User: The target is a putative transcriptional regulator from bacteria.

Target sequence: MNHPKGRWRAEMPKRRDTVEQDNDDKPVAAERLIFAKNFRKARIAAKLSQRDVRDKTGFAQSWVSEIETGKMAITIDNMAKLAHCVDVPLWQLLVPS

Starting antibody Fv, numbered sequentially along each chain: VH: EVQLQQSGPELVKPGASVKMSCKASGYTSEFNTDHWVKQKPGQGLEWIGYILPGFGIIKYNEKFKGKATLTSDKSSSTAYMELSSLTSEDSAVYYCARTWSMQYWGQGTLVTVSA VL: DIVMTQSPATLSVTPGDRVSLSCRASQSVLSYLHWYRQKSHESPRLLIKYASTRLSGIPSRFSGSGSGSDFTLSINSVEPEDVGVYYCQNNFSFTLTFGSGTKLEIK

Predicted structure:
Amino acid sequence: MNHPKGRWRAEMPKRRDTVEQDNDDKPVAAERLIFAKNFRKARIAAKLSQRDVRDKTGFAQSWVSEIETGKMAITIDNMAKLAHCVDVPLWQLLVPS
Amino acid sequence: EVQLQQSGPELVKPGASVKMSCKASGYTSEFNTDHWVKQKPGQGLEWIGYILPGFGIIKYNEKFKGKATLTSDKSSSTAYMELSSLTSEDSAVYYCARTWSMQYWGQGTLVTVSA
Amino acid sequence: DIVMTQSPATLSVTPGDRVSLSCRASQSVLSYLHWYRQKSHESPRLLIKYASTRLSGIPSRFSGSGSGSDFTLSINSVEPEDVGVYYCQNNFSFTLTFGSGTKLEIK
């Protein structure tokens, strides 16, 4: 979907963070999936809703939801912002569990 | 919120060991990082190390390798630090602190090493 | 280890003054820099995380700025309750290190 980014009420990440869902025939980096799962766990451990993340970071709640599914690409800078939000260093969110 | 309750003060002899505890009230998770910090009387703060029990990761300040041993018990939400081969230089208040940015602090455990 | 140098060592002020506490790292810590205050006979308290993010419950007169190797904690209008020792902390390197502290006192 290539709609105007200005339609979002909350801050929307740059287009390069919203790669189309991967072609089913191509692998995605394992680190994307590890991050998605670990961030969700860390957010819940911090007792933050996805809307709390929106309020703290400016990222749209729907974008946070998509990141947590592992189906959306995310830049390392935005991963770092999410990590700061849950008070876990980014490297810990990239450790397989 | 999260509260950290540390074990009481210890008066110990040189050469002995002491093990102190830090019990968290509230939610525990694999992402809870438990830091330990030393403060000698009238002096600043010195980081000892951390334990991340959910991932089996322990990191020590090199200065404290062989002096401090960090462990935890997930079922009781309790972190432990053992100090070995105590000398007068180990007399200090020892704090535990939780999360990565050390947002929550215990009240401190005073260790006095007396000849 | 990254050495954290704080200045001044002691800062004596009058209530209402605007103050700035300096923290310099011996090499870049990016924005992985935290500020704590320790009041007499108390545990340290986190004020600012990641250079500029104020913790919930910390008065708005506190702010943090800087990145890389130079950081500042500002108190816009000092109150008597702000007395204590302020520590910066490197949260970037393999060994986490604290500065030696700045003691803030009221004249």
């Amino acid at each position: 979907m290539n709609h105007p980014k200005g339609r979002w009420r909350a801050e929307m990440p740059k287009r390069r963070d919203t790669v189309e869902q991967d072609n089913d025939d191509k692998p995605v980096a394992a680190e994307r999936l590890i991050f998605a799962k670990n961030f969700r766990k860390a957010r819940i451990a911090a007792k933050l809703s996805q809307r709390d993340v929106r309020d703290k970071t400016g990222f749209a709640q729907s974008w946070v939801s998509e990141i947590e599914t592992g189906k959306m690409a995310i830049t390392i800078d935005n991963m770092a912002k999410l990590a700061h939000c849950v008070d876990v260093p980014l490297w810990q969110l990239l450790v397989p569990s | 919120e999260v509260q950290l309750q540390q074990s009481g003060p210890e008066l110990v002899k040189p050469g002995a060991s002491v093990k102190m505890s830090c019990k968290a009230s509230g939610y525990t998770s694999e992402f809870n990082t438990d830091h330990w910090v030393k403060q000698k009387p009238g002096q600043g703060l010195e980081w000892i190390g951390y334990i991340l029990p959910g991932f089996g990761i322990i990191k020590y300040n090199e200065k404290f390798k062989g002096k401090a041993t960090l462990t935890s018990d997930k079922s009781s939400s309790t972190a432990y630090m053992e100090l070995s081969s105590l000398t007068s230089e180990d007399s200090a208040v020892y704090y535990c602190a939780r999360t990565w940015s050390m947002q929550y602090w215990g009240q401190g455990t005073l260790v006095t090493v007396s000849a | 280890d990254i050495v954290m140098t704080q200045s001044p060592a002691t800062l004596s002020v009058t209530p209402g003054d605007r103050v700035s506490l300096s923290c310099r790292a011996s090499q870049s810590v990016l924005s992985y820099l935290h500020w704590y205050r320790q009041k007499s006979h108390e545990s340290p308290r986190l004020l600012i995380k990641y250079a500029s993010t104020r913790l919930s419950g910390i008065p708005s007169r506190f702010s943090g700025s800087g990145s890389g190797s130079d950081f500042t904690l500002s108190i816009n209008s000092v109150e008597p309750e702000d007395v204590g020792v302020y520590y910066c902390q490197n949260n970037f390197s393999f060994t986490l290190t604290f500065g030696s502290g700045t003691k803030l006192e009221i004249k």

Model: All structures and outcomes here are predicted rather than measured, and real binding may differ.

User: Does heavy-chain Phe55Ser strengthen the binder's hold on the target?

Model: Yes, predicted binding is much stronger, and this mutant becomes the parent. In CDR-H2, Phe55 rests against target Val95, whereas serine has no stable partner. Heavy-chain Phe31 gains target Gln92, and heavy-chain Tyr27 draws back from target Ala45 and Lys47. Removing the ring may let the binder settle better, but the contacts hardly explain so large a gain.

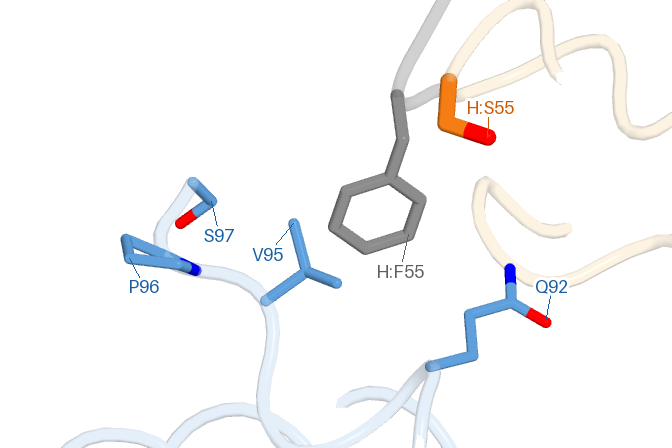
Heavy-chain Phe55Ser near target Gln92 and Val95, with the old side chain gray, the new one orange and target residues blue. Throughout, dashed lines are the polar contacts of just the one model drawn; the discussion ignores those that don't recur across predictions.

User: Gain, loss or no change from heavy-chain Ser101Arg?

Model: A large predicted loss. This CDR-H3 serine hydrogen-bonds to target Asp87 through both backbone and side chain. Arginine forms a salt bridge with Asp87 and bonds to its backbone, but heavy-chain Thr99 loses its own bond to that residue, and contacts shift around target Trp91 and Gln92. The site seems to suit a small hydroxyl better than a long, charged side chain.

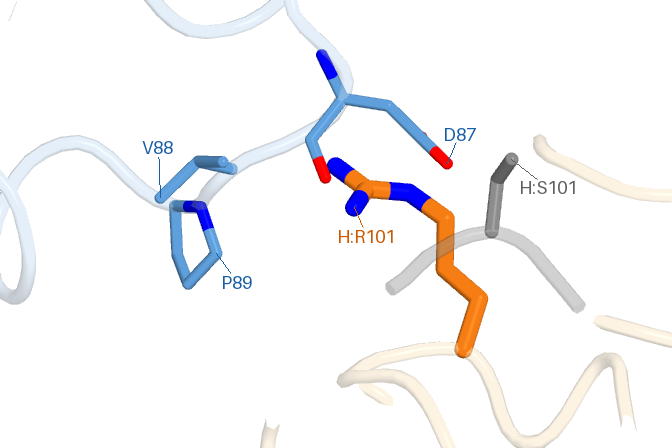
Heavy-chain Ser101Arg beside target Asp87, Val88 and Pro89.

User: Would you expect heavy-chain Gly26Tyr with Trp100His to help engage the target?

Model: No, the pair is expected to hinder engagement. Tyr26 in CDR-H1 adds packing against target Lys47. In CDR-H3, His100 keeps target Asp87 and Pro89 and adds a backbone hydrogen bond to Asp87, but loses tryptophan's contact with target Trp91. The smaller ring may be the cost, though neither mutation is isolated.

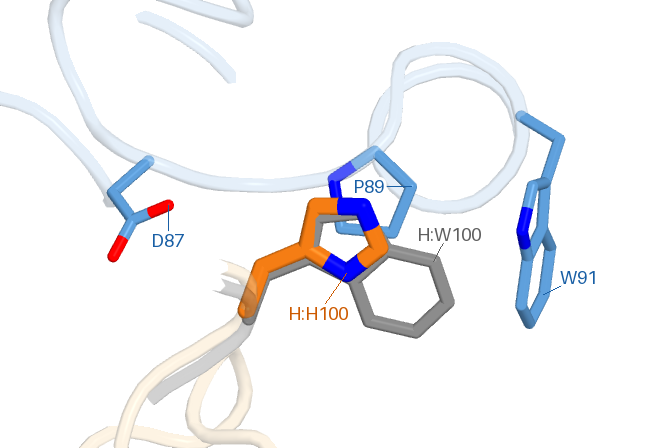
Heavy-chain Trp100His with target Asp87, Pro89 and Trp91.

User: So if I introduce heavy-chain Thr33Ser, does binding go down?

Model: No, it holds steady in the prediction, and the parent is kept. Thr33 in CDR-H1 only grazes target Gln92, and serine makes no lasting contact, so the methyl group appears to contribute little.

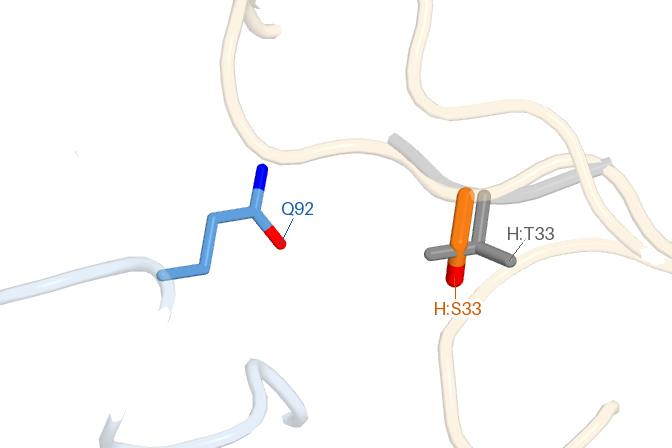
Heavy-chain Thr33Ser near target Gln92.

User: Does heavy-chain Phe31Ile with light-chain Tyr32Phe tighten the hold?

Model: No, predicted binding gets far weaker. In the parent, Phe31 of CDR-H1 nestles among target Asn38, Lys41, Ala42, Val88, Gln92 and Leu93, while Tyr32 of CDR-L1 lies against target His84 and hydrogen-bonds to it. The mutant cannot be placed reliably, so its contacts are unknown. Losing the flat ring, the hydroxyl or both could be responsible.

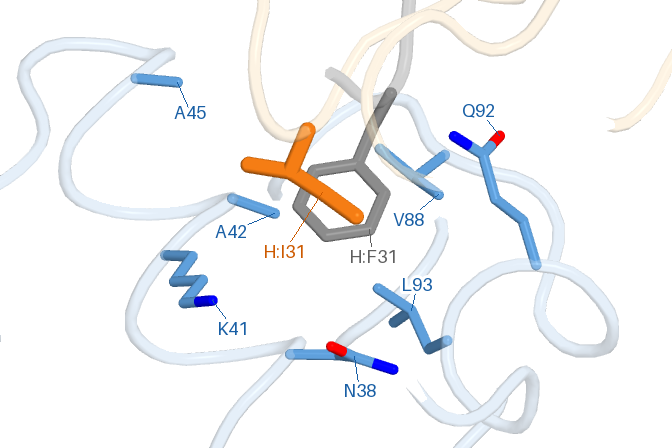
Heavy-chain Phe31Ile with target Asn38, Lys41, Ala42, Val88 and Leu93.

User: Is light-chain Tyr50Gly a gain, a loss or neither?

Model: A predicted loss. The CDR-L2 tyrosine leans on target His84, which glycine scarcely reaches. That histidine probably benefits from having a broad ring to cover it.

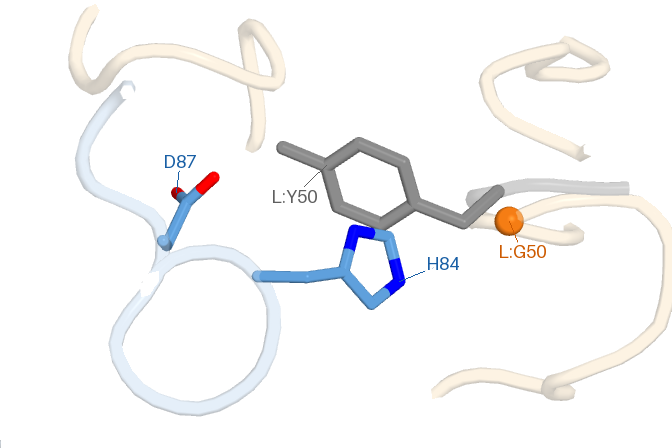
Light-chain Tyr50Gly beside target His84 and Asp87.

User: Should heavy-chain Ile57Thr with Trp100Tyr help the binder engage?

Model: No, modelled engagement is far poorer. Thr57 in CDR-H2 still meets target Trp91, though it is less hydrophobic than isoleucine. Tyr100 behaves like histidine, keeping target Asp87 and Pro89 and adding a backbone bond while losing Trp91. Heavy-chain Tyr27 regains target Ala45 and Lys47. Thinner cover around Trp91 may explain the loss, and either mutation could contribute.

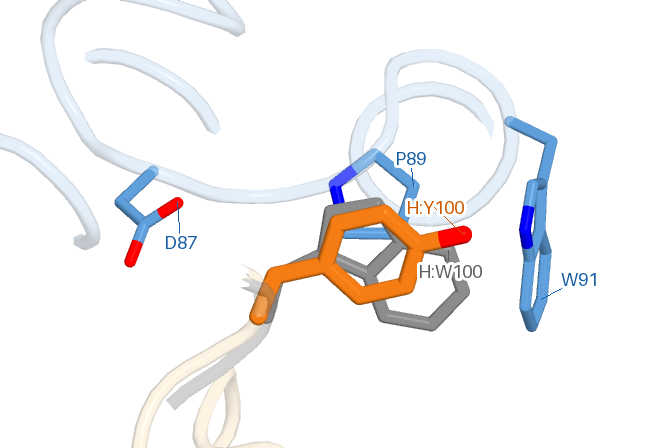
Heavy-chain Trp100Tyr with target Asp87, Pro89 and Trp91.

User: If I introduce heavy-chain Tyr27His and Ser101Gly, does binding go down?

Model: Yes, predicted binding drops. In CDR-H1, His27 sits against target Ala45 and hydrogen-bonds to its backbone, where tyrosine only brushes it. Gly101 keeps the backbone bond to target Asp87 but lacks the side-chain one. The missing hydroxyl plausibly outweighs the new contact, although the two effects cannot be separated.

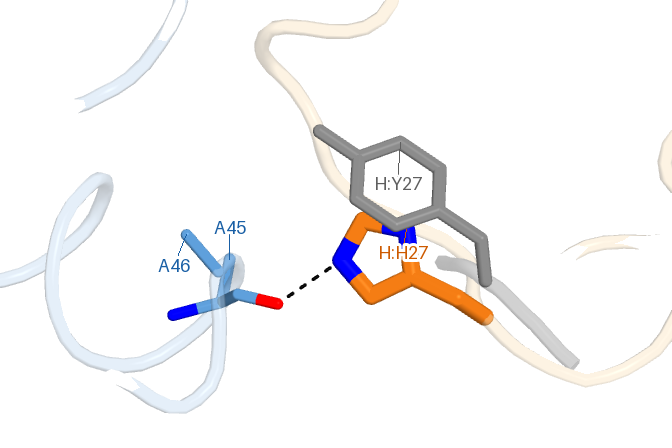
Heavy-chain Tyr27His beside target Ala45 and Ala46.

User: Does light-chain Asn91Thr strengthen binding?

Model: No, computed binding gets weaker. Neither residue at this CDR-L3 position keeps contact with the target. Elsewhere, light-chain Tyr50 gains a hydrogen bond to target Asp87, and heavy-chain Tyr27 and Thr99 add packing, so the contacts do not explain the decline.

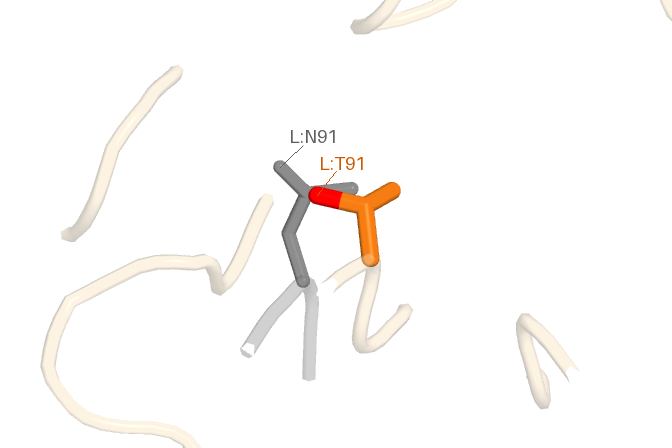
Light-chain Asn91Thr, with no target residue close enough to show.

User: Gain, loss or no change from light-chain Leu30Ser with Ser52Thr?

Model: A predicted gain, and both mutations pass into the parent. These CDR-L1 and CDR-L2 positions have no stable target contact before or after, but light-chain framework residue Lys49 now hydrogen-bonds to the backbone of target His84. The benefit looks indirect and cannot be assigned to either mutation.

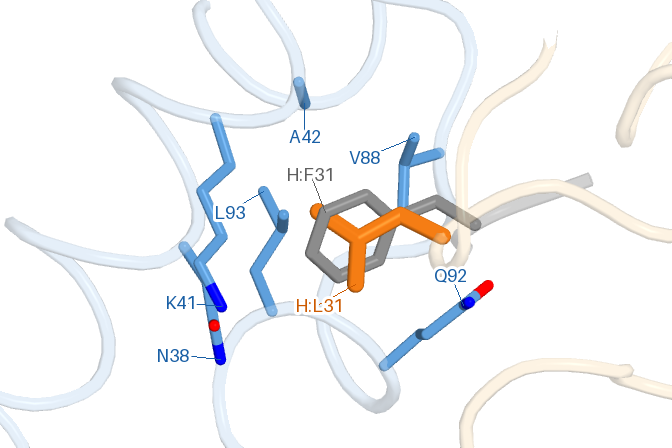
Heavy-chain Phe31Leu among target Asn38, Lys41, Ala42, Val88, Gln92 and Leu93.



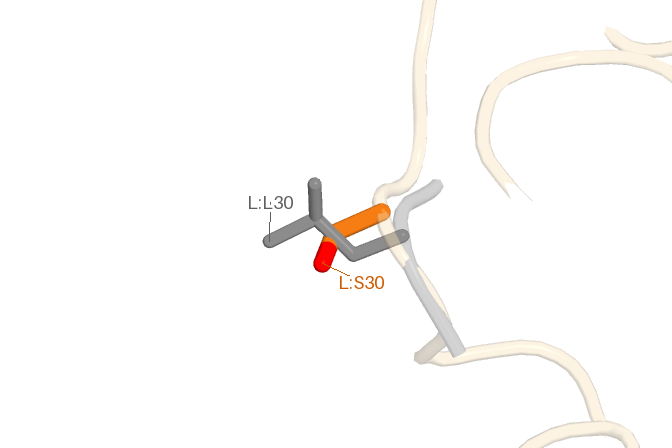
Light-chain Leu30Ser, with no target residue near enough to draw.

User: And would you expect heavy-chain Phe31Leu to help, made in the earlier parent just before that light-chain pair?

Model: No, it is expected to hinder engagement. Leucine keeps target Asn38, Lys41, Ala42 and Gln92 and adds a backbone bond to Gln92, but loses Val88 and Leu93. Phenylalanine's larger ring seems needed to reach those hydrophobic residues, which also fits the isoleucine result.

User: So if I add light-chain Lys49Asn and Asn91Ser to the current parent, does binding go down?

Model: No, predicted binding goes up, making this the new parent. Asn49 gives up the bond to target His84 and just skims Asp87, while Ser91 has no stable target contact. Light-chain Tyr50 gains a hydrogen bond to Asp87. That may help, but the weaker Asn91Thr mutant has it too, so it is not a full explanation.

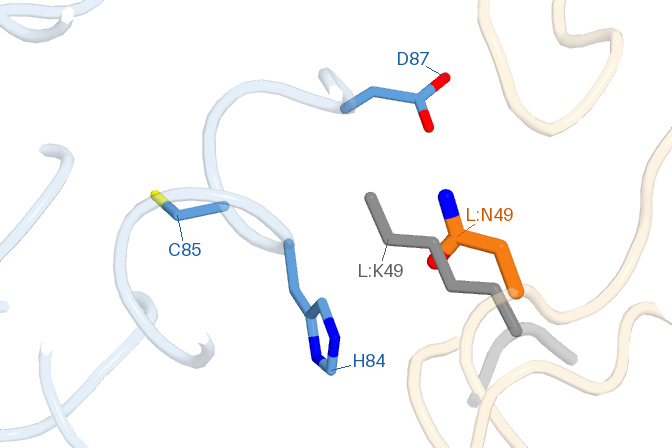
Light-chain Lys49Asn near target His84, Cys85 and Asp87.

User: Does heavy-chain Met102Leu with light-chain Tyr32Ser strengthen the hold?

Model: No, predicted binding stays roughly where it was, and the parent stands. Position 102 in CDR-H3 has no steady target partner either way. Ser32 loses tyrosine's packing and hydrogen bond with target His84, suggesting these are dispensable here, unless Leu102 compensates.

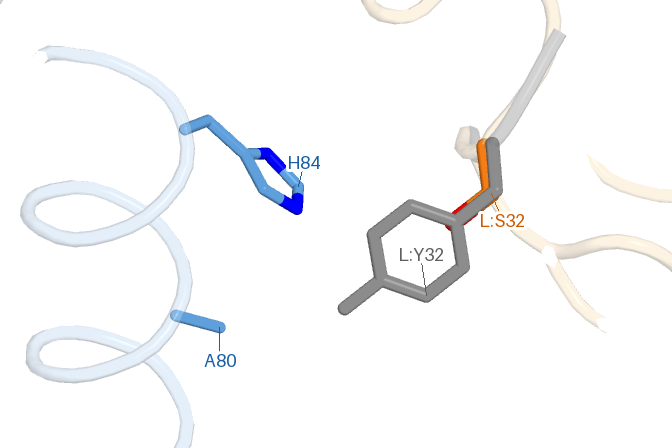
Light-chain Tyr32Ser near target Ala80 and His84.

User: Gain, loss or no change from light-chain Tyr32Arg with Tyr50Glu?

Model: A large predicted loss, despite a new backbone bond from heavy-chain Trp100 to target Asp87. Arg32 leaves target His84 and only grazes Ala80. Glu50 still touches His84 but loses the bond to Asp87. A negative charge near that aspartate may be unfavorable, as may removing both rings from the histidine.

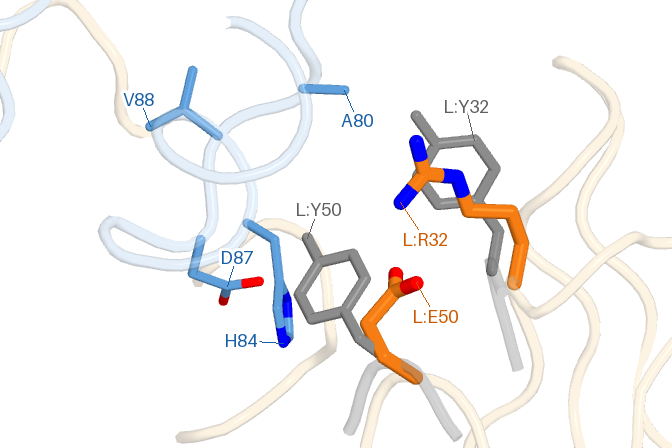
Light-chain Tyr32Arg and Tyr50Glu with target Ala80, His84 and Asp87.

User: Would you expect heavy-chain Thr33Ser to help in this parent?

Model: No, modelled engagement again seems unaffected, so threonine stays. Its faint contact with target Gln92 disappears. Heavy-chain Phe31 gains a backbone bond to Gln92 while heavy-chain Leu52 loses contact with it, and these changes may cancel.

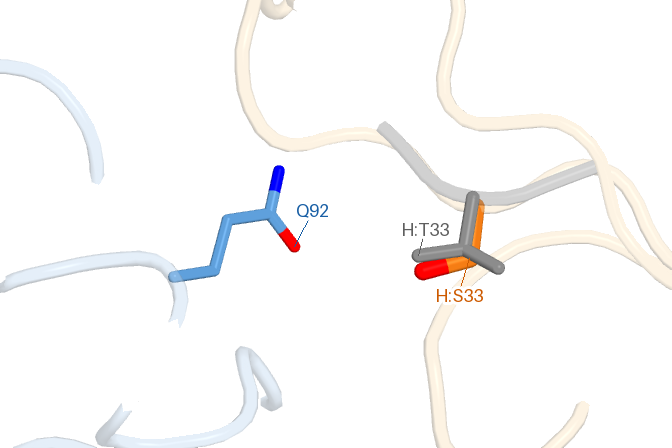
Heavy-chain Thr33Ser beside target Gln92.

User: Which design is best overall?

Model: The one combining heavy-chain Phe55Ser with light-chain Leu30Ser, Lys49Asn, Ser52Thr and Asn91Ser. It is predicted to bind far better than the start, with moderate confidence in its interface.

Its sequence: VH: EVQLQQSGPELVKPGASVKMSCKASGYTSEFNTDHWVKQKPGQGLEWIGYILPGSGIIKYNEKFKGKATLTSDKSSSTAYMELSSLTSEDSAVYYCARTWSMQYWGQGTLVTVSA VL: DIVMTQSPATLSVTPGDRVSLSCRASQSVSSYLHWYRQKSHESPRLLINYATTRLSGIPSRFSGSGSGSDFTLSINSVEPEDVGVYYCQNSFSFTLTFGSGTKLEIK

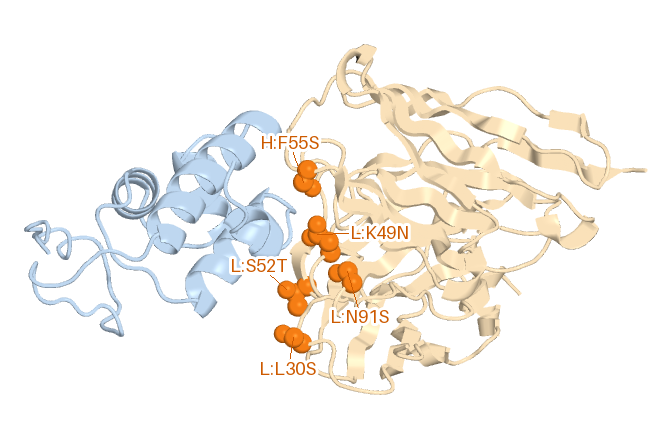
The final complex, with the target pale blue, the binder pale orange and side chains that differ from the start as orange spheres.

User: What does this target want from a binder?

Model: On the heavy chain, the predictions favor an aromatic Phe31 reaching target Val88 and Leu93, and small hydroxyl side chains at 99 and 101 bonding to target Asp87. They also favor hydrophobic bulk from Trp100 and Ile57 around target Pro89 and Trp91, though that evidence comes from paired mutations. Heavy-chain Glu30 forms a salt bridge with target Lys41, but its importance is untested.

On the light chain, they favor Tyr50, whose ring covers target His84 and which bonds to Asp87, while Tyr32 seems more replaceable. They disfavor shrinking the central aromatics, arginine at heavy-chain 101, and charged residues at both light-chain 32 and 50. The predicted gains come from small polar residues at positions left with little or no target contact, so the favored approach is to keep the core and vary its surroundings, without assuming that an extra hydrogen bond means a better design.